Designing a nanobody against a Chryseobacterium exonuclease domain-containing protein

The target, an exonuclease domain-containing protein from the Chryseobacterium group: MDFCAIDFETATHERHSACELGICVVENSQIVSTKTWLIKPPSFPYFNQRNIDVHGILPNDVKDAPTFDEIWYEVQEMMYGNLMIAHNASFDAGVLRSCLDYYGMFKPNLNYLCSIQVAKNPGIIFLNMV

The starting nanobody, numbered sequentially along its chain: QVQLVESGGGLVQAGGSLRLSCAASGIIIFFFMMAWYRQDPGKQRALVARITSSEITKYDDSVKGRFTISRDNAKNTVHLQMNSLKPEDTAVYYCNANKKKDDEDYWGQGTQVTVSS

A model of the two together, with the target as the first chain:
């Protein structure tokens, strides 16, 4: 089973406030690639403390990080158009869409599976993701 | 089912080193905040070191400069390199994987570290 899983962390309650993106590419039930980006959110330097408590990313950690528009084409290339794309529920899809809207970027059509359901059944994550 | 299995603990003389390892199955640690905690008798577990997906680290002040947390996402393992060990480092050490956004919090069984004077 081949898929691409993504996960966002956000700096504030705003959906376009992405401050980290992780991508994991799985081929034949094996992790073949991982990459993270720290992202400078539009709210920089402001972060909600509640969000910091969840993910541990501070404003100083992203002070020199690229903005979402600066990483998007590398991210899209890594998603690779022929791979099944799976991510954490509608939250991650909403963050992605909001970031693309914020920077006025074209939104590709992506097919999603909710990786939260797969994480709760870990023996299945590498065998039956369609 | 999720399992975190610690190894590398044991008895060591003060000034020595140990390398703790945590092998994970049933989760992809890449998406988790990974951590090492310690527990002294009668006390709550206390954070020793943690590392995010982007390798942002945090250490308890008592171990800064002596301990190093690292992750190997390809092998699905996390490590704690413990240098310049002191008798007060004696404790049970636990591996933790946490993804608070999804209410996921997993713990290993612990490994004993004993540092003799």
């Amino acid at each position: 089973m081949d898929f691409c899983a993504i996960d966002f962390e956000t700096a504030t309650h705003e959906r376009h406030s992405a401050c980290e993106l992780g991508i994991c590419v799985v081929e034949n039930s094996q992790i073949v690639s991982t990459k993270t980006w720290l992202i400078k959110p539009p709210s920089f330097p402001y972060f909600n403390q509640r969000n910091i408590d969840v993910h541990g990313i501070l404003p100083n950690d992203v002070k020199d990080a690229p903005t979402f528009d600066e990483i998007w084409y590398e991210v899209q290339e890594m998603m690779y158009g022929n791979l099944m794309i799976a991510h954490n529920a509608s939250f991650d899809a909403g963050v992605l869409r909001s970031c693309l809207d914020y920077y006025g970027m074209f939104k590709p059509n992506l097919n999603y599976l909710c990786s939260i359901q797969v994480a709760k059944n870990p023996g299945i994550i590498f065998l039956n993701m369609v | 089912q999720v399992q975190l299995v610690e190894s590398g603990g044991g008895l060591v003389q003060a000034g020595g080193s140990l390398r703790l390892s945590c092998a994970a199955s049933g989760i992809i640690i890449f998406f988790f905040m990974m951590a090492w905690y310690r527990q002294d008798p009668g006390k709550q577990r206390a954070l020793v070191a943690r590392i995010t997906s982007s390798e942002i680290t945090k250490y308890d002040d008592s171990v800064k400069g002596r301990f190093t947390i690292s992750r190997d996402n390809a092998k699905n393992t996390v490590h704690l390199q413990m240098n310049s060990l002191k008798p007060e480092d004696t404790a049970v050490y636990y591996c933790n994987a946490n993804k608070k956004k999804d209410d996921e919090d997993y713990w290993g069984q612990g490994t004993q570290v004993t540092v003799s004077s």

Every structure and effect described here comes from computation, and none has been confirmed by experiment.

What does S54->R/D102->S, in the binder's CDR2 and CDR3, do to the starting design? The pair is predicted to be harmless, with no gain. S54 hydrogen-bonds to target E20 and rests against target L38, whereas arginine forms a salt bridge with E20 and leans on target I57. S102 adds a hydrogen bond to target H87, but the binder shifts and its F30 and M33 lose contacts. Gains and losses may cancel, and the starting design remains the incumbent.

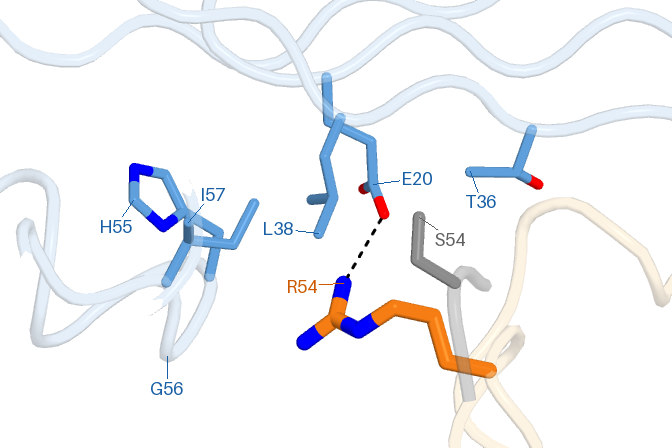
S54->R near target E20, L38 and I57, with the old side chain gray, the new one orange and target residues blue. In every panel, a dashed line is a polar contact in that particular model; the description keeps to bonds found in a majority of the models.

How does F31->M in CDR1 fare? It is level with the incumbent by the score and is not kept. Methionine retains the ring's contacts with target A5, I6 and D7 and trades C24 for G22. A long, flexible hydrophobic chain apparently fills this spot about as well.

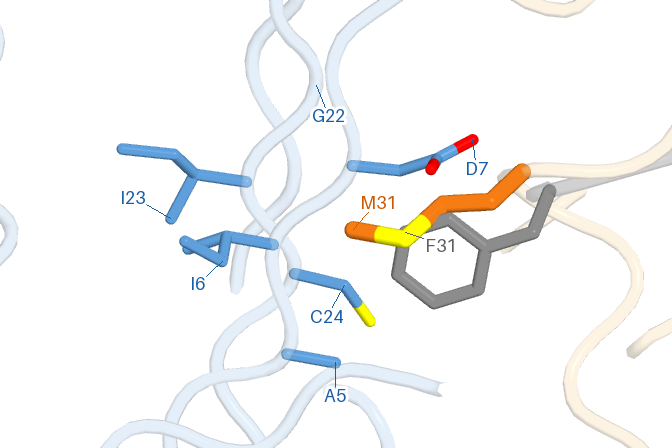
F31->M beside target A5, I6, D7, G22 and C24.

What follows from S54->T in CDR2? It is predicted to be very harmful. The mutant has no reliably modelled position on the target, so its contacts cannot be read. Threonine keeps the hydroxyl, but its branch next to the backbone may interfere with the hydrogen bonds serine makes to target E20.

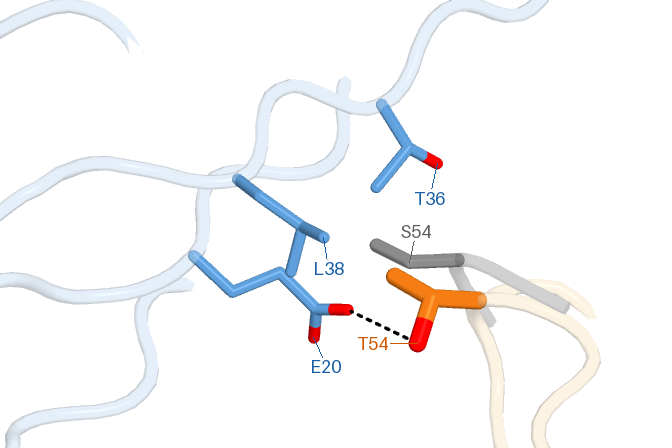
S54->T with target E20, T36 and L38.

And S53->A, one position earlier? This replacement is computed to be favorable, and the mutant becomes the incumbent. Serine and alanine both merely graze target E20 and T36, so the contacts do not explain the gain.

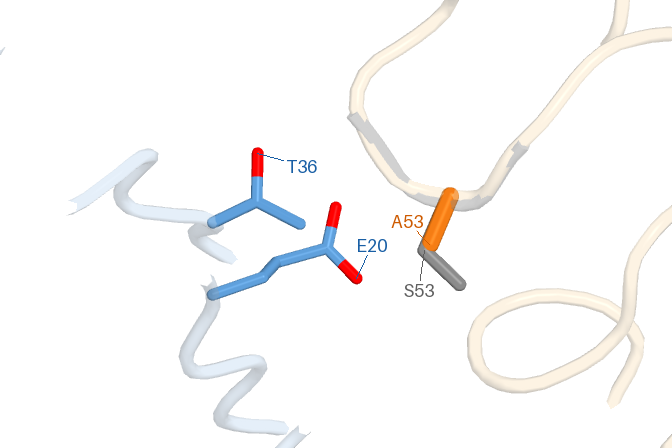
S53->A near target E20 and T36.

What is the effect of F31->I? The mutant is inferior by the score. Phenylalanine lies against target A5, I6, D7 and C24, while isoleucine keeps only D7 and picks up H87. Hydrophobicity alone seems insufficient, since this shorter, branched chain misses strand residues that phenylalanine and methionine reach.

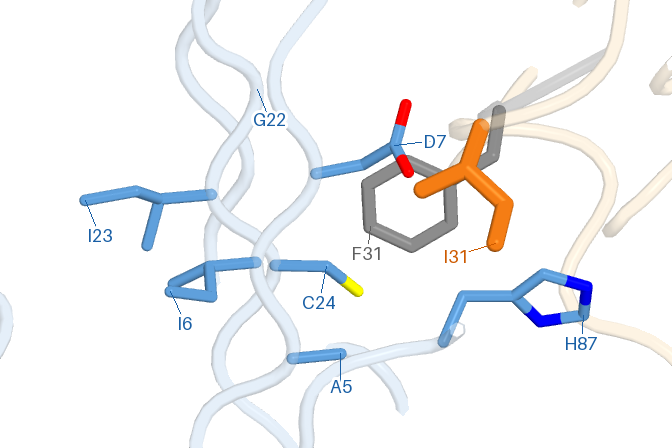
F31->I among target A5, I6, D7, C24 and H87.

How does F31->V compare with the incumbent? It is predicted to be harmful. Of the ring's contacts, valine retains only target D7, which supports the inference that this position needs reach. F31 stays.

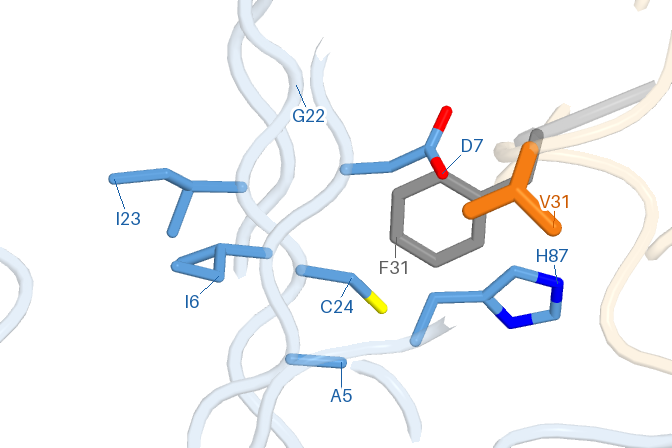
F31->V among target A5, I6, D7 and C24.

What happens with I27->M/I56->N, in CDR1 and CDR2? The pair is computed to be strongly unfavorable, and no dependable binding arrangement emerges. In the incumbent, I27 has no consistent target contact, while I56 nestles against target L38, I57 and D61. Putting a polar amide on that largely hydrophobic patch is a plausible cause, though neither replacement is tested alone.

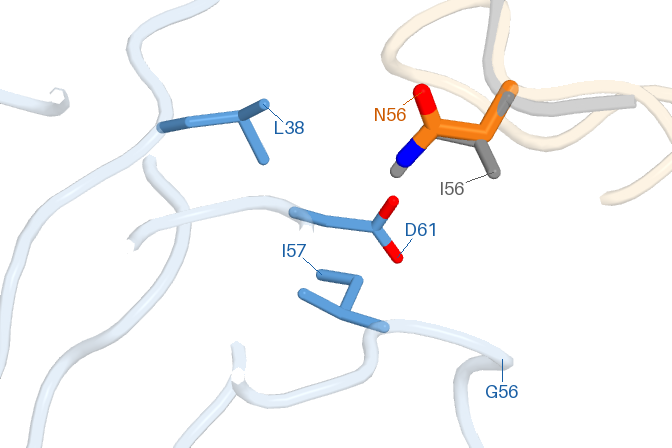
I56->N laid onto the earlier design's pose, with target L38, I57 and D61.

What about M33->H in CDR1? It is far inferior by the score, and the mutant's placement on the target is uncertain. Methionine lies against target H55, and a stiffer, more polar ring may be unable to reproduce that fit.

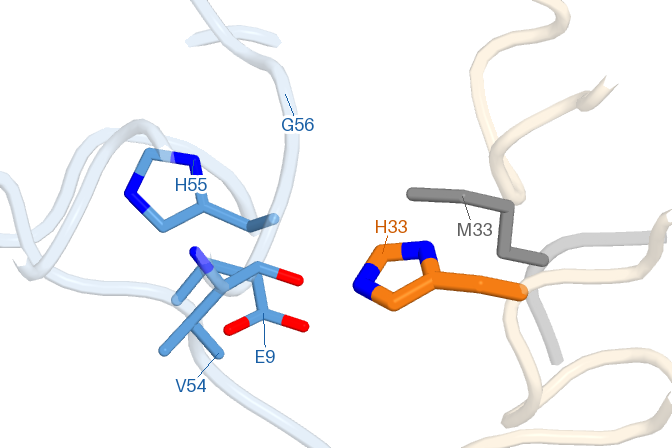
M33->H near target V54, H55 and G56.

What does A53->H do in CDR2? It is predicted to be very harmful. Histidine touches target E9 and E20 and hydrogen-bonds to E20, more than alanine manages. However, binder K99 loses a salt bridge to E9, and binder F30 leaves target K35. The rigid ring may win its contacts at the expense of others.

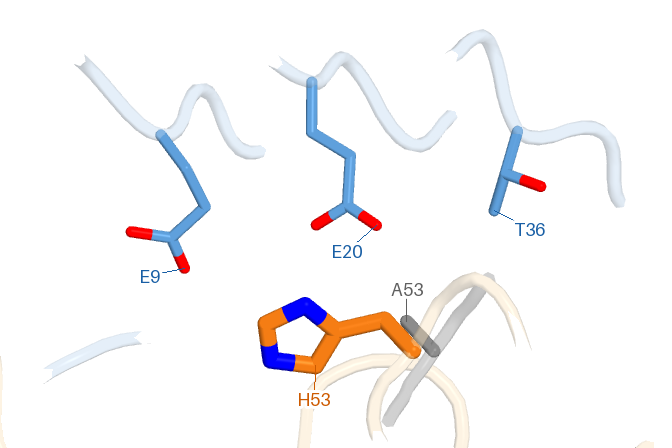
A53->H with target E9, E20 and T36.

How does A53->T turn out? It is computed to be unfavorable, so A53 stays. Threonine gains a hydrogen bond to target E20, while binder F30 loses target T36. Its branched shape may fit poorly here, and a hydrogen bond to E20 is evidently no guarantee of improvement.

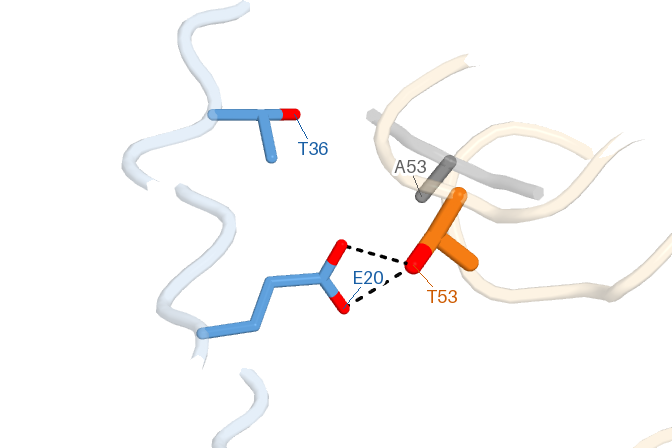
A53->T beside target E20 and T36.

What comes of K100->L in CDR3? It is predicted to be harmless but brings no advantage, and is not adopted. Both side chains rest on target V54, suggesting that lysine's hydrocarbon stretch matters more here than its charge.

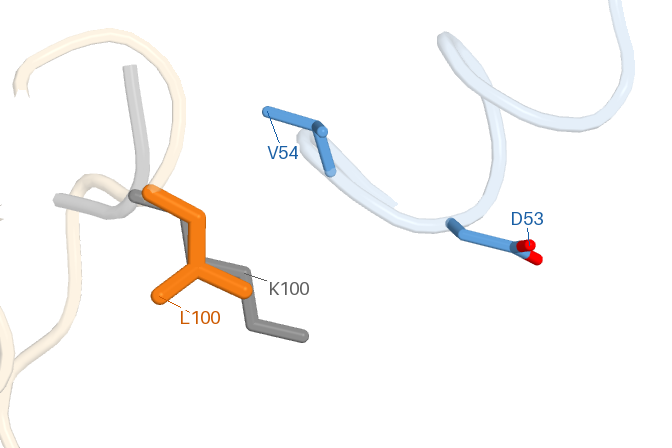
K100->L next to target D53 and V54.

How does F30->R/K99->R, in CDR1 and CDR3, fare? The mutant is inferior by the score. F30 spreads across the target strands at G22 to C24 and T34 to T36. Arginine covers only G22 and T36 of these, though it adds a salt bridge to target E20 and hydrogen bonds to T36 and the L21 backbone. R99 keeps lysine's salt bridge to target D7 but not to E9, and binder M33 and I56 lose target H55 and L38, respectively. The new polar contacts may not repay the lost packing, but the two replacements cannot be judged separately.

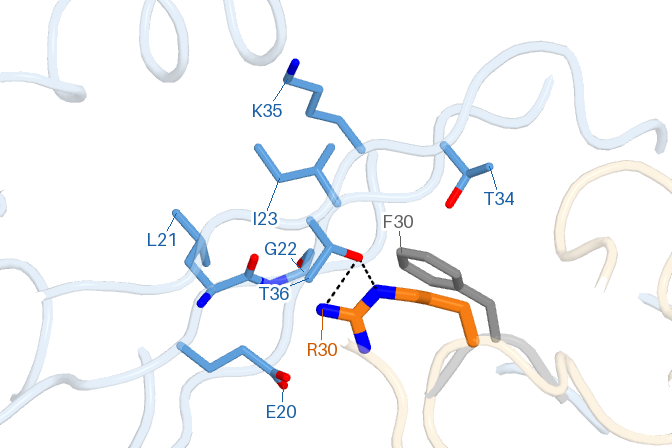
F30->R with target E20, L21, G22, I23 and T34 to T36.

What does K101->M in CDR3 change? It is predicted to be harmful. Methionine still touches target F91, but it cannot make lysine's salt bridge to D7 or its hydrogen bond to the F8 backbone. The charged tip therefore appears to matter at this position.

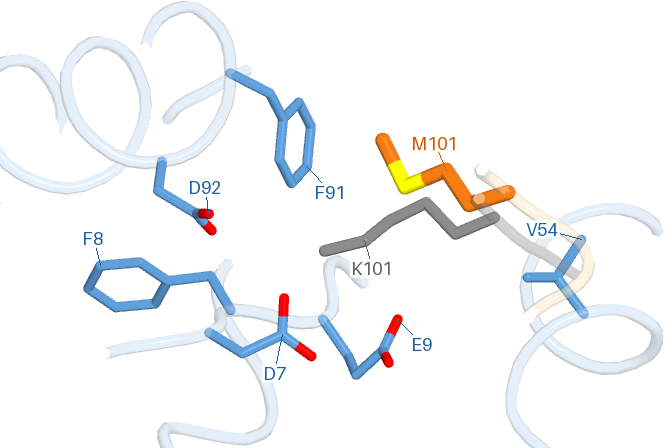
K101->M among target D7, F8, E9 and F91.

What is the result of A53->R? It is computed to be favorable and gives a new incumbent. Where alanine hardly meets the target, arginine forms salt bridges with D7, E9 and E20, hydrogen-bonds to the D7 backbone and lies along G22 and T36. Binder F30 and F31 give up target T36 and I6, respectively. A long, flexible, positive side chain probably suits this acidic cluster in a way that histidine and threonine do not.

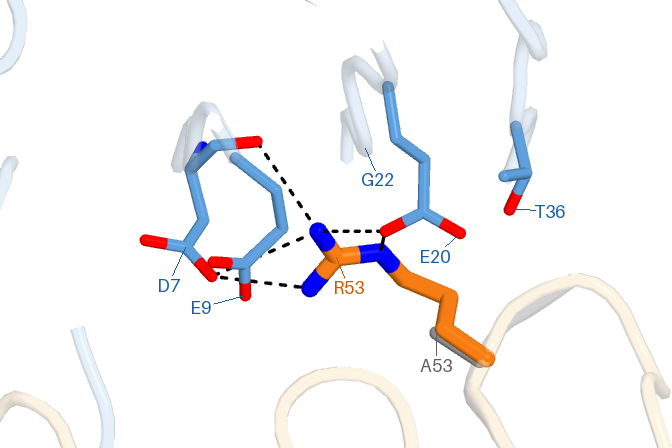
A53->R with target D7, E9, E20, G22 and T36.

What does S54->T do now that R53 is its neighbor? It is again predicted to be very harmful. Threonine touches target E20, T36 and L38 but lacks serine's hydrogen bonds to E20, and binder R53 and K101 both lose salt bridges to target E9. Since the larger arginine was tolerated here in a double mutant, branching is a likelier problem than size.

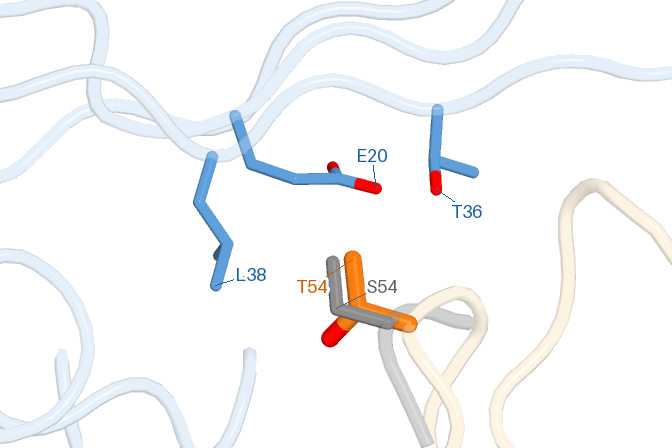
S54->T beside target E20, T36 and L38.

What about G26->R in CDR1? The score is essentially unchanged, and the incumbent stands. Glycine has no lasting target contact, and arginine only brushes target I124, while binder R53 loses its salt bridge to target E9. The position seems peripheral.

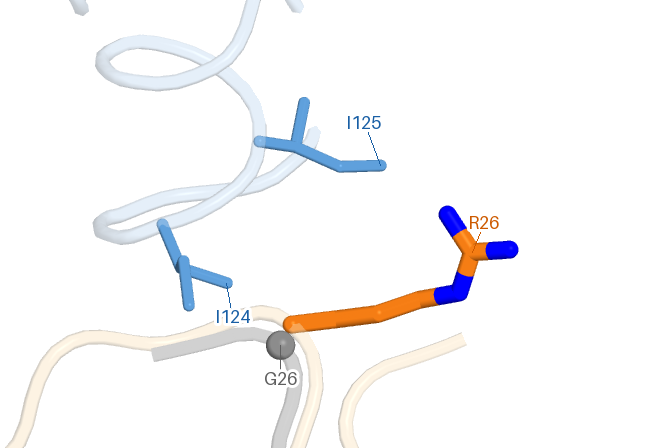
G26->R near target I124 and I125.

How does I28->W/K99->R, in CDR1 and CDR3, turn out? The mutant is superior by the score, and both replacements are kept. I28 touches target I31 and M129. Tryptophan keeps I31, trades M129 for I124 and forms a backbone-to-backbone hydrogen bond with target G123. R99 holds target D7, gives up E9 and rests against P122, while the binder shifts and its D102 gains a hydrogen bond to target H87. Closer engagement of the target loop from P122 to I124 may explain the gain, but neither replacement can take sole credit.

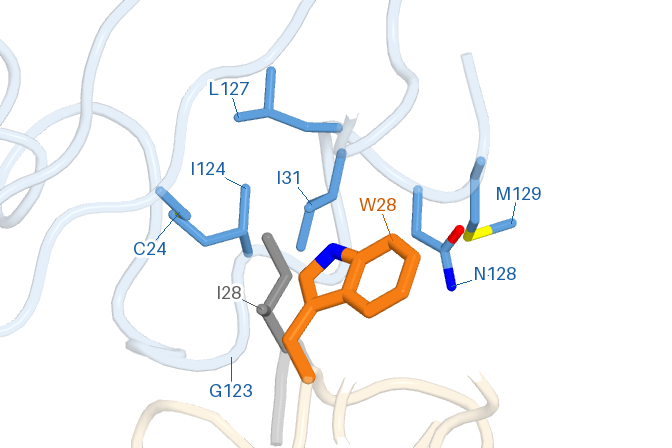
I28->W with target I31, G123, I124 and M129.

The best design overall carries I28->W/S53->R/K99->R. It is far superior to the start by the score, and its interface is predicted with confidence.

Its sequence: QVQLVESGGGLVQAGGSLRLSCAASGIWIFFFMMAWYRQDPGKQRALVARITRSEITKYDDSVKGRFTISRDNAKNTVHLQMNSLKPEDTAVYYCNANRKKDDEDYWGQGTQVTVSS

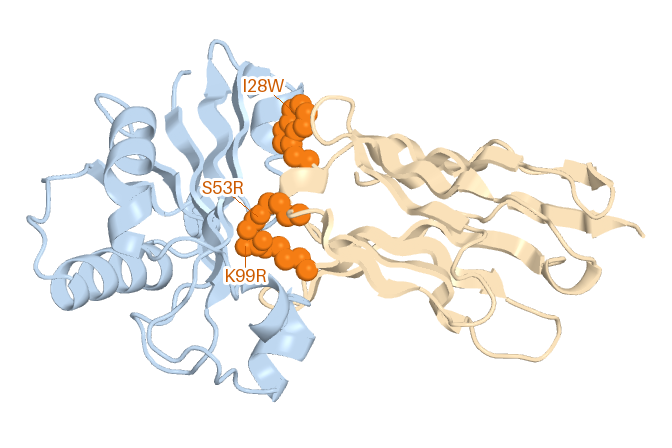
The whole final complex, with the target pale blue, the binder pale orange and side chains that differ from the start as orange spheres.

For this target, the predictions favor positive charge aimed at its acidic D7, E9 and E20, surrounded by hydrophobic packing. The charge comes from arginine at binder position 53, lysine at 101 and a basic residue at 99. The packing comes from phenylalanine at 30 and phenylalanine or methionine at 31 on the target's strands, methionine at 33 against target H55, and probably isoleucine at 56 against target L38 and I57. Tryptophan at 28, favored in company with R99, reaches the target loop at G123 and I124. Serine suits position 54, where it hydrogen-bonds to target E20, while positions 26 and 100 tolerate the replacements tried.

The predictions argue against branched residues such as isoleucine or valine at 31, threonine at 53 or 54, histidine at 33 or 53, and removing the charge at 101. Polar residues at 30 and 56 are also suspect, though each is seen only in a double mutant.